# Reshaping a minibinder against the ParE protein of Mucilaginibacter

The target, plasmid stabilization system protein ParE: MARSIKWSPRAKKRYQQVLDYLQENWGDRVVQKFIERTDKVLYTIAAYPYAYEASSEKIIRKAVIGKQNSVIYRIDNTSIYLLTFWDNRQDPKKLKY

The starting binder, 92 residues long: MRESPPEIFEEFLSEVRAFLDDNADKFSREERDELRRILREISREFRRGGSDLRGLGRLYRRVIRRAPDNPYFFYFLFLFRRFLRRLRRRRQ

Here is the predicted structure of the unmutated complex.
Amino acid sequence: MARSIKWSPRAKKRYQQVLDYLQENWGDRVVQKFIERTDKVLYTIAAYPYAYEASSEKIIRKAVIGKQNSVIYRIDNTSIYLLTFWDNRQDPKKLKY
Amino acid sequence: MRESPPEIFEEFLSEVRAFLDDNADKFSREERDELRRILREISREFRRGGSDLRGLGRLYRRVIRRAPDNPYFFYFLFLFRRFLRRLRRRRQ
Repeated sequence: MARSIKWSPRAKKRYQQVLDYLQENWGDRVVQKFIERTDKVLYTIAAYPYAYEASSEKIIRKAVIGKQNSVIYRIDNTSIYLLTFWDNRQDPKKLKY
Repeated sequence: MRESPPEIFEEFLSEVRAFLDDNADKFSREERDELRRILREISREFRRGGSDLRGLGRLYRRVIRRAPDNPYFFYFLFLFRRFLRRLRRRRQ
């Protein structure tokens, strides 16, 4: 049985910021396509939680969603917990979750 | 030439309706019910607030804090935020 997806408050806030950035630079159609891609990636994460690149901790994973955006998530027993959405161009040392 | 606040509000509702019609299968029944409830609250705050947008701002913050774990709901939130920005520009 696939794990359920849960979003942290930080993930919800960062996702909103990504959508705003995409709309400001590329318009509504790109925002809608990014949402579709996010949905597909989250489905894959729920089915194959360990398939994506591990961080230093095995249960913390990074899945690429778009050209410059990733989701960082933790694998729990019954759920996948989204920690944040991350701009891959940012300094990795600033990643907080 | 510039759109009035009621015209901005009606355009927001039209955008939300079009989005929901196009993506109905992406929302559970519970999520659709919650969206309807939120739209009623937005309508009430819009009518009550006049030129004061603080009520709508507080509602937005509550809605995002309680947003379901559904990426498509975040497009609704994007439309809501754009609606608020358009209303703010009218006041300036």

The site ran from a strand carrying target Trp7 across two helical stretches, Lys12 to Glu24 and Asp28 to Leu42. Target Trp7, Tyr15, Leu19, Val31, Ile35 and Leu42 offered nonpolar surface among many acidic and polar neighbours. The binder laid helix 4 along this face, supported by helix 3 and the loop between them.

All structures and binding changes here were computational predictions, not experimental observations. Each mutant was made from the template, meaning the best design up to that point, and every swap refers to a binder position.

## 1. F74Q

Binder Phe74, in helix 4, rested against target Trp7, Lys12 and Tyr15. Predicted binding strength for the F74Q mutant was lower than for the template, so the swap was dropped. Glutamine kept target Trp7 and Tyr15 and made a backbone hydrogen bond with Gln16, but lost Lys12, while binder Tyr60 and Ile64 let go of target Gln16. A polar amide probably suited this aromatic patch poorly.

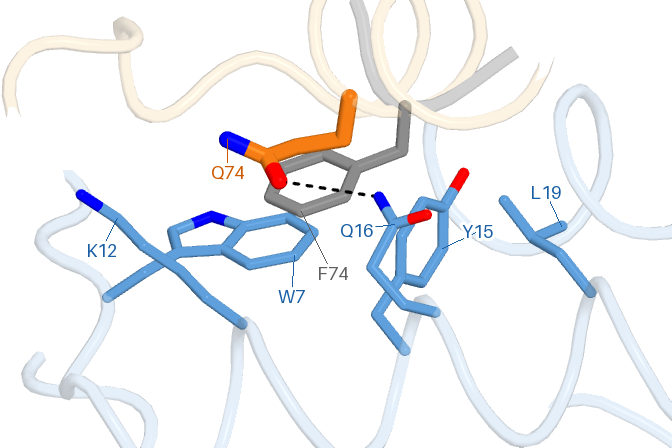
F74Q near target Trp7, Lys12 and Tyr15, with the old side chain gray, the new one orange and target residues blue. The close-ups each come from a single predicted structure, whose polar contacts are dashed; a bond that most other predictions lack is treated as absent in the text.

## 2. Y75G and R82K

In helix 4, Tyr75 lay against target Val31, Gln32 and Ile35 and hydrogen-bonded to Gln32, while binder Arg82 formed a salt bridge with target Asp28. With both swaps, predicted affinity improved, and this mutant became the template.

Lys82 kept the bridge, whereas Gly75 only grazed target Leu19 and Ile35. Binder Phe78 gained contact with target Leu19, although binder Glu15 came near the like-charged target Asp28. Removing the bulky ring may have let the helix settle better, but neither swap was tested alone.

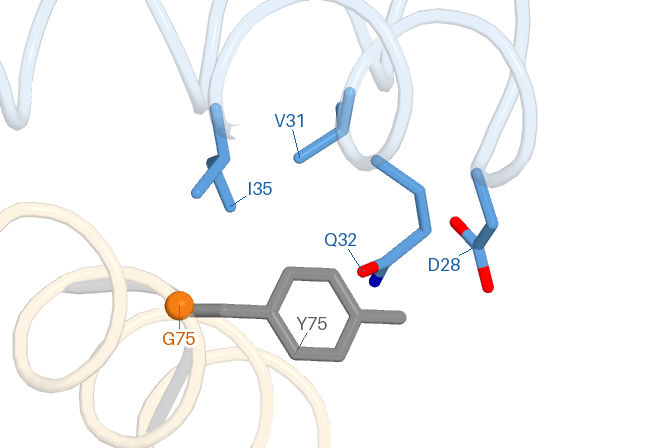
Y75G beside target Asp28, Val31, Gln32 and Ile35.

## 3. P71I

Pro71, at the start of binder helix 4, sat among target Trp7, Tyr15, Thr38, Asp39 and Leu42. When P71I was modelled, the complex was destabilized, and proline stayed. Isoleucine held all those partners except Leu42. New hydrogen bonds appeared elsewhere, but binder Lys26 lost its salt bridge to target Asp39, and helix 3 lost contacts with target Gln16. The branched side chain perhaps fitted less well than the compact ring and shifted the binder.

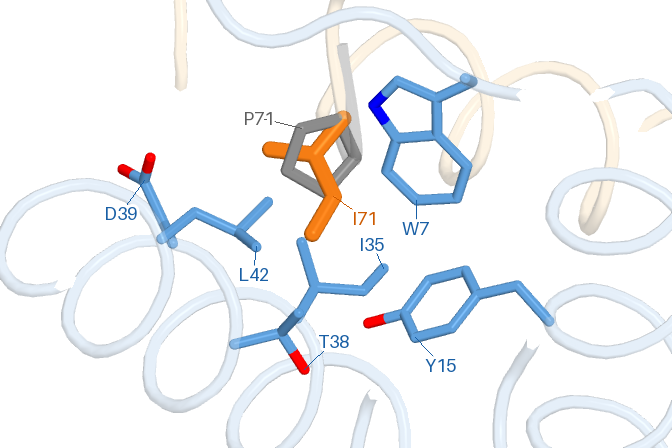
P71I among target Trp7, Tyr15, Thr38, Asp39 and Leu42.

## 4. F74L

Binder Phe74 now touched target Trp7, Lys12, Tyr15 and Gln16. Put simply, F74L was predicted to make the binder stick more tightly, and it was carried forward.

Leucine kept the first three partners and made a backbone hydrogen bond with Gln16. In binder helix 1, Phe19 reached target Ile35 and Asn23 hydrogen-bonded to target Gln32, though binder Pro71 and Arg81 gave up some contacts. Glutamine at 74 had also made a backbone bond with target Gln16, so the likelier explanation was a side chain smaller than phenylalanine yet still hydrophobic.

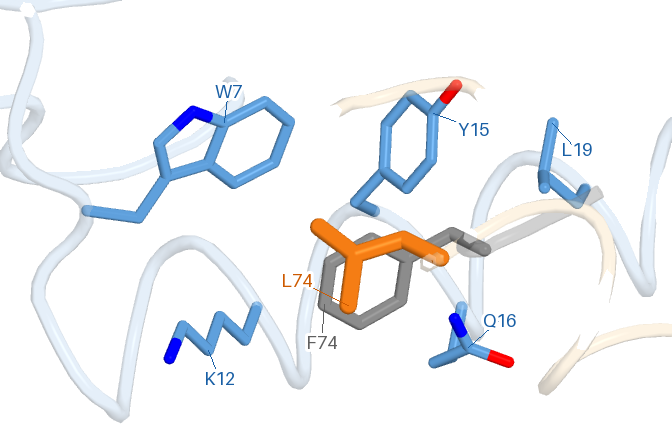
F74L against target Trp7, Lys12, Tyr15 and Gln16.

## 5. P71E

Binder Pro71 nestled against target Trp7, Asp39 and Leu42, with a backbone hydrogen bond to Tyr15. Following P71E, the binder was expected to bind far less tightly, and the template stood. No reliable pose emerged, so new contacts could not be read. Glutamate would plausibly have pushed a charge into a partly nonpolar recess beside the acidic target Asp39.

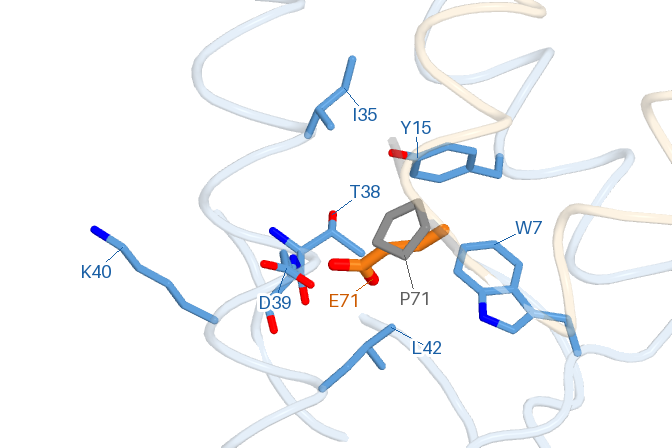
P71E laid onto the template's pose, near target Trp7, Asp39 and Leu42.

## 6. R65A

Arg65, in binder helix 3, only brushed target Lys12. Computed binding strength for R65A was about level with the template, which was retained. Alanine was just as marginal a neighbour of that lysine, suggesting that the long side chain had contributed little.

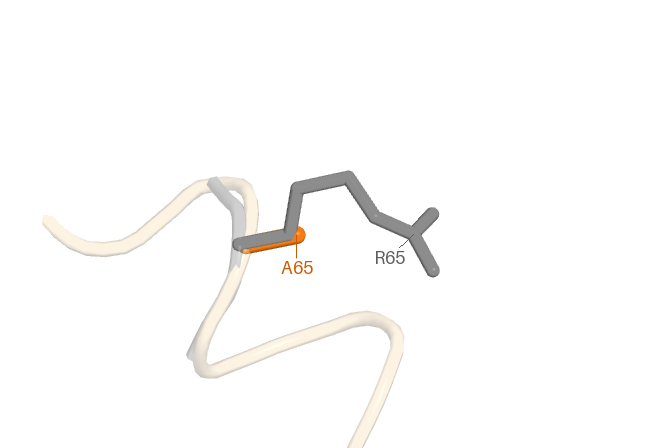
R65A, with no target residue close enough to be drawn.

## 7. G57R, I64R and L74N

In binder helix 3, Gly57 had no consistent partner and Ile64 leaned on target Gln16. Binder Leu74 covered target Trp7, Lys12 and Tyr15. With the three swaps, predicted affinity worsened sharply, and the mutant was discarded. It could not be placed with confidence. Asparagine at 74 echoed the unfavourable glutamine, but either arginine could also have done harm.

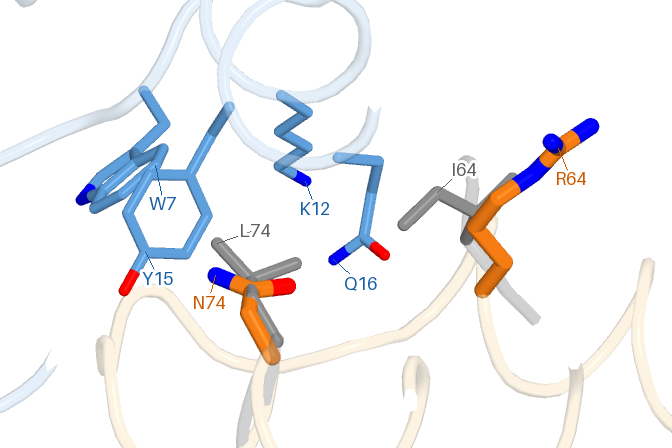
L74N and I64R with target Trp7, Lys12, Tyr15 and Gln16.

## 8. N23K, F78N and R81L

Binder Asn23 hydrogen-bonded to target Gln32. In helix 4, Phe78 spread over target Leu19, Asp20, Gln23 and Val31, and binder Arg81 paired with target Asp20. When these swaps were modelled, the complex was strongly destabilized, and none was kept.

Lys23 found a salt bridge with target Glu36, but Asn78 retained only target Leu19, and Leu81 scarcely reached target Asp20. Binder Phe19, Pro71 and Leu74 also lost packing. Giving up a broad aromatic contact and an established charge pair probably outweighed the new bridge, though the individual effects could not be separated.

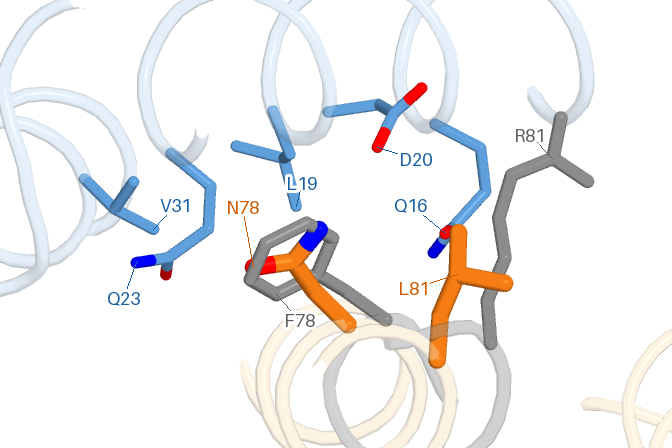
F78N and R81L facing target Leu19, Asp20, Gln23 and Val31.

## 9. L77I and R85K

On helix 4, Leu77 skimmed target Gln16 and Arg85 formed a salt bridge with target Asp20. In short, the pair of swaps left the binder sticking about as before in the prediction, and the template was unchanged. Ile77 stayed peripheral, while Lys85 bridged to both target Asp20 and Glu24. The extra pairing brought no evident benefit, perhaps because water competes well for charges at an interface's edge.

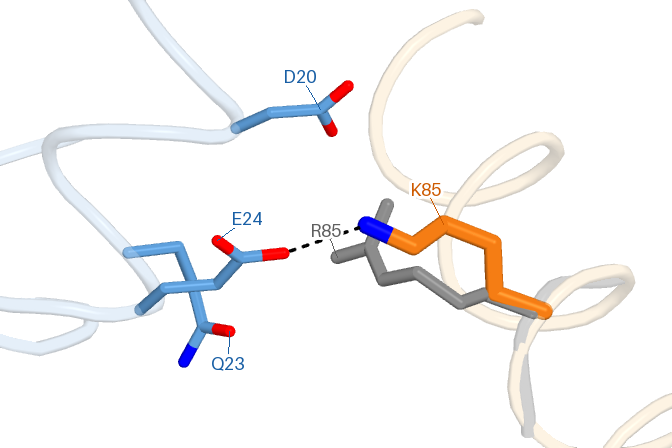
R85K near target Asp20, Gln23 and Glu24.

## 10. K26L and L77N

Lys26, in binder helix 1, paired with target Asp39, and binder Leu77 lay at the fringe of target Gln16. Following these swaps, the binder was predicted to hold the target much less tightly, so both were dropped. There was no trustworthy pose to inspect. Leucine could not have supplied the salt bridge, and asparagine, a poor helix former, may have unsettled helix 4; either could have mattered.

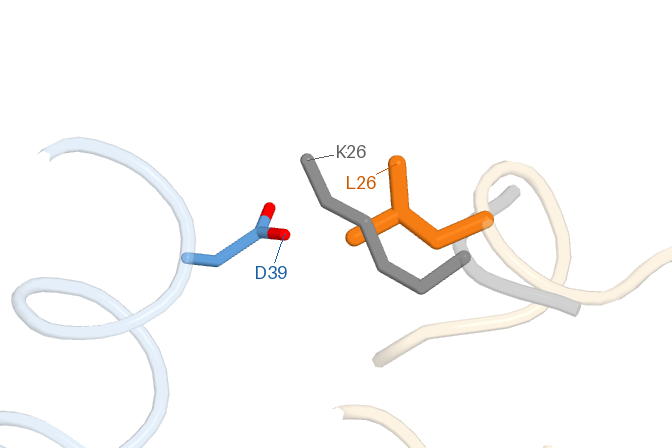
K26L laid onto the template's pose, beside target Asp39.

## 11. L77I and F78Y

Binder Leu77 hardly met target Gln16, whereas its neighbour Phe78 contacted target Leu19, Asp20, Gln23 and Val31. Modelled binding strength for this mutant seemed level with the template, which stayed in place. Ile77 remained marginal. Tyr78 lost target Val31 but preserved the other packing and a backbone hydrogen bond with target Gln16, so either aromatic ring appeared acceptable.

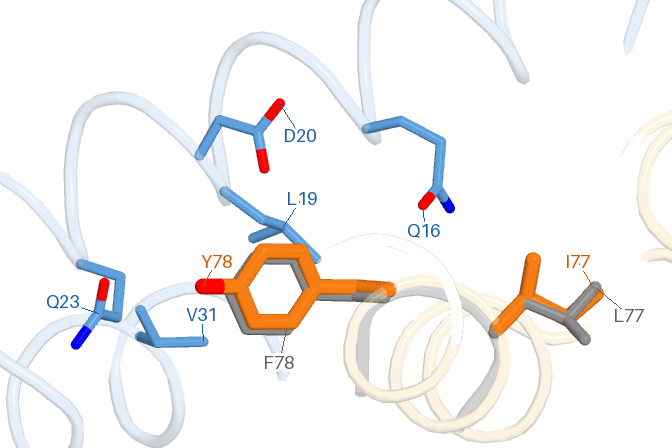
F78Y and L77I with target Gln16, Leu19, Asp20, Gln23 and Val31.

## 12. R85K

Binder Arg85, the partner of target Asp20, was now swapped alone. Predicted affinity was roughly maintained, and arginine was retained. Lysine again reached target Asp20 and Glu24, suggesting that either positive side chain served this acidic patch.

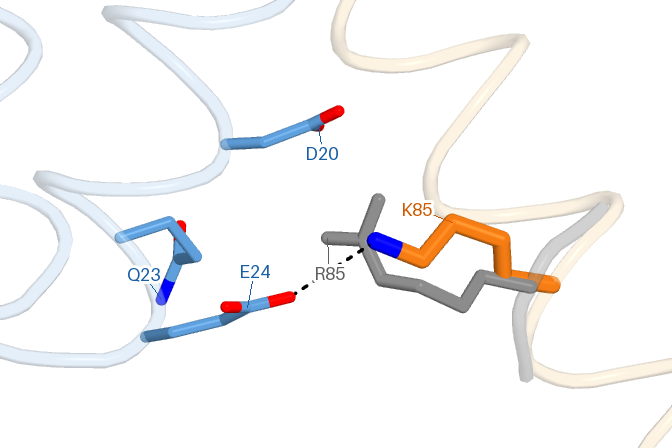
R85K opposite target Asp20, Gln23 and Glu24.

## 13. L77I

Binder Leu77, with its glancing approach to target Gln16, was likewise swapped alone. When L77I was modelled, the complex was essentially unaffected, and the template stood. Isoleucine made the same faint contact, as might be expected of a conservative change beside the binding face.

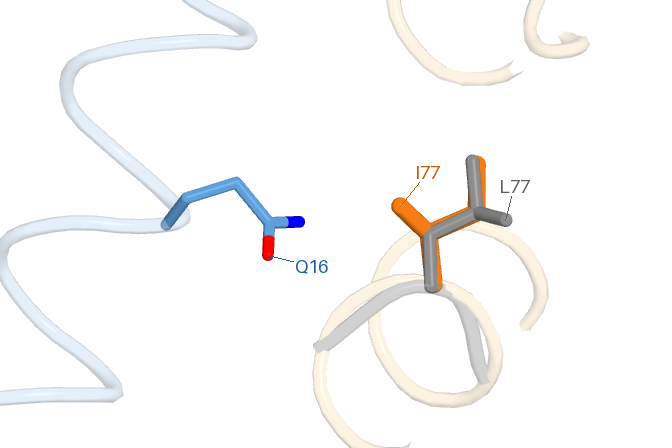
L77I next to target Gln16.

## 14. F19W

Phe19, in binder helix 1, rested on target Ile35. Put simply, F19W made the modelled binder stick less tightly, and it was rejected. Tryptophan kept target Ile35 and added Gln32. Farther off, binder Arg81 gained target Gln16 and binder Phe78 lost target Asp20. These contacts did not clearly explain the decline, though the larger ring may have been harder to accommodate.

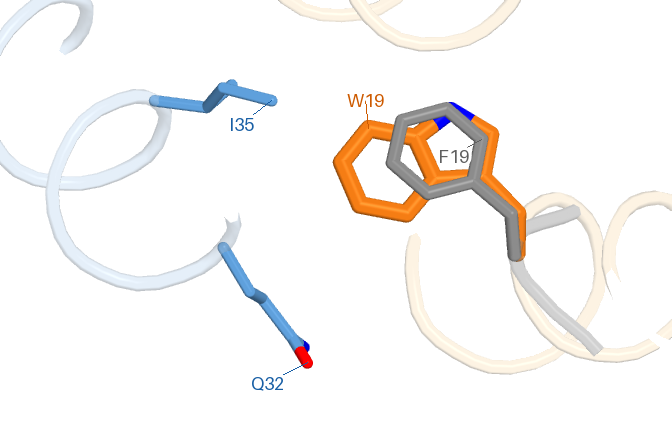
F19W beside target Gln32 and Ile35.

## 15. N23V, L74K and R85Q

Binder Asn23 bonded to target Gln32, Leu74 sat against target Trp7, Lys12 and Tyr15, and binder Arg85 paired with target Asp20. Following the three swaps, binding was expected to be far weaker, and the template was kept. No dependable pose was found. Lysine at 74 would have put a charge against aromatic rings and near target Lys12, a plausible culprit, but the other swaps also removed a hydrogen-bonding group and a useful charge.

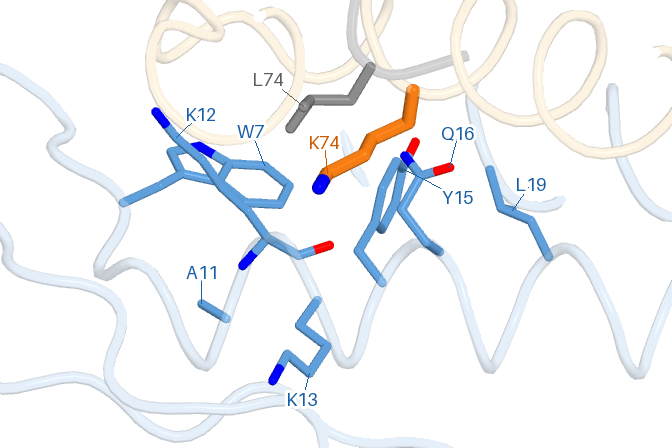
L74K laid onto the template's pose, near target Trp7, Lys12, Tyr15 and Gln16.

## 16. L53V, I64L and L77I

In binder helix 3, Leu53 had no lasting target contact and Ile64 touched target Gln16, which binder Leu77 only skirted. Predicted binding strength for this mutant was higher than for the template, and all three swaps were adopted.

Leu64 lay against target Lys12 as well as Gln16, while binder Val53 stayed off the interface and Ile77 remained peripheral. Since L77I alone had been neutral, the broader packing at 64 was the most visible explanation, although an indirect effect of L53V could not be excluded.

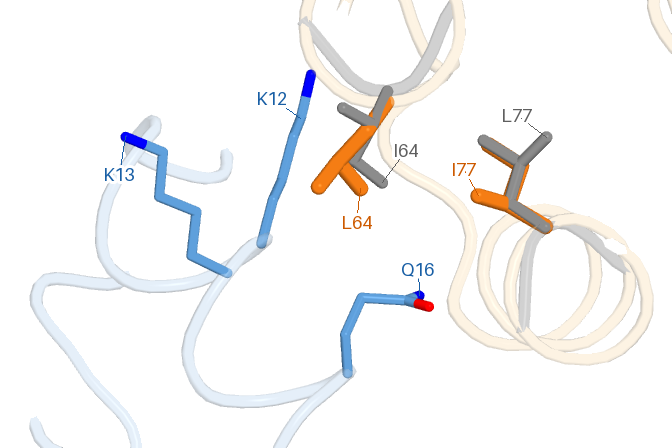
I64L and L77I near target Lys12, Lys13 and Gln16.

## 17. F19L and D69L

Binder Phe19 touched target Ile35. Asp69, in the binder's loop, lay along target Lys6 and Trp7, hydrogen-bonded to the Trp7 backbone and formed a salt bridge with target Lys12. With these swaps, computed affinity worsened greatly, and neither was retained.

Leu19 left target Ile35 and merely brushed Gln32. Binder Leu69 still lay on the strand but made neither polar link, and binder Tyr60 and Ala67 lost their hydrogen bonds to the target. The aspartate had probably anchored the loop, though the smaller residue at 19 may have shared the blame.

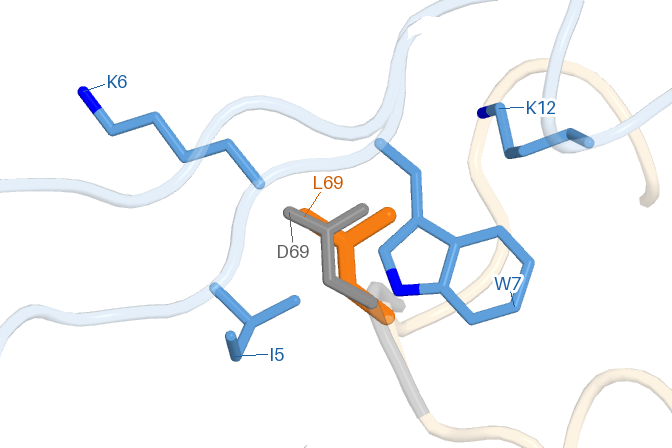
D69L alongside target Ile5, Lys6, Trp7 and Lys12.

## The resulting design and what ParE wants

The best design was mutant 16, carrying L53V, I64L, F74L, Y75G, L77I and R82K. It was predicted to bind far better than the starting binder, with a confidently modelled interface.

Its sequence: MRESPPEIFEEFLSEVRAFLDDNADKFSREERDELRRILREISREFRRGGSDVRGLGRLYRRVLRRAPDNPYFLGFIFLFRKFLRRLRRRRQ

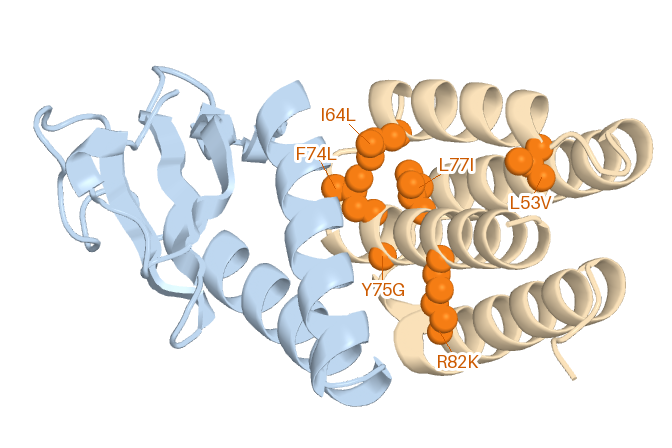
The whole final complex, with the target pale blue, the binder pale orange and side chains that differ from the start as orange spheres.

The predictions favour a nonpolar core along binder helix 4: proline at 71 against target Trp7 and Leu42, leucine at 74 against target Trp7, Lys12 and Tyr15, and probably an aromatic ring at 78 over target Leu19. Glycine at 75 and leucine at 64 also appear favourable, though each arrived with other swaps.

Around that core, the predictions favour complementary polar groups: aspartate at 69 for target Lys12 and the Trp7 backbone, and positive side chains at 26, 81, 82 and 85 facing target Asp39, Asp20, Asp28 and Glu24. That advice rests on contacts and combined swaps, since none of these charges was removed alone. At binder position 19, phenylalanine is preferred to tryptophan against target Ile35, while 65 tolerates alanine and 77 accepts leucine or isoleucine.

The models argue against polar or charged residues at 74, isoleucine or glutamate at 71, and combinations that strip away the ring at 78 or the loop's polar anchor.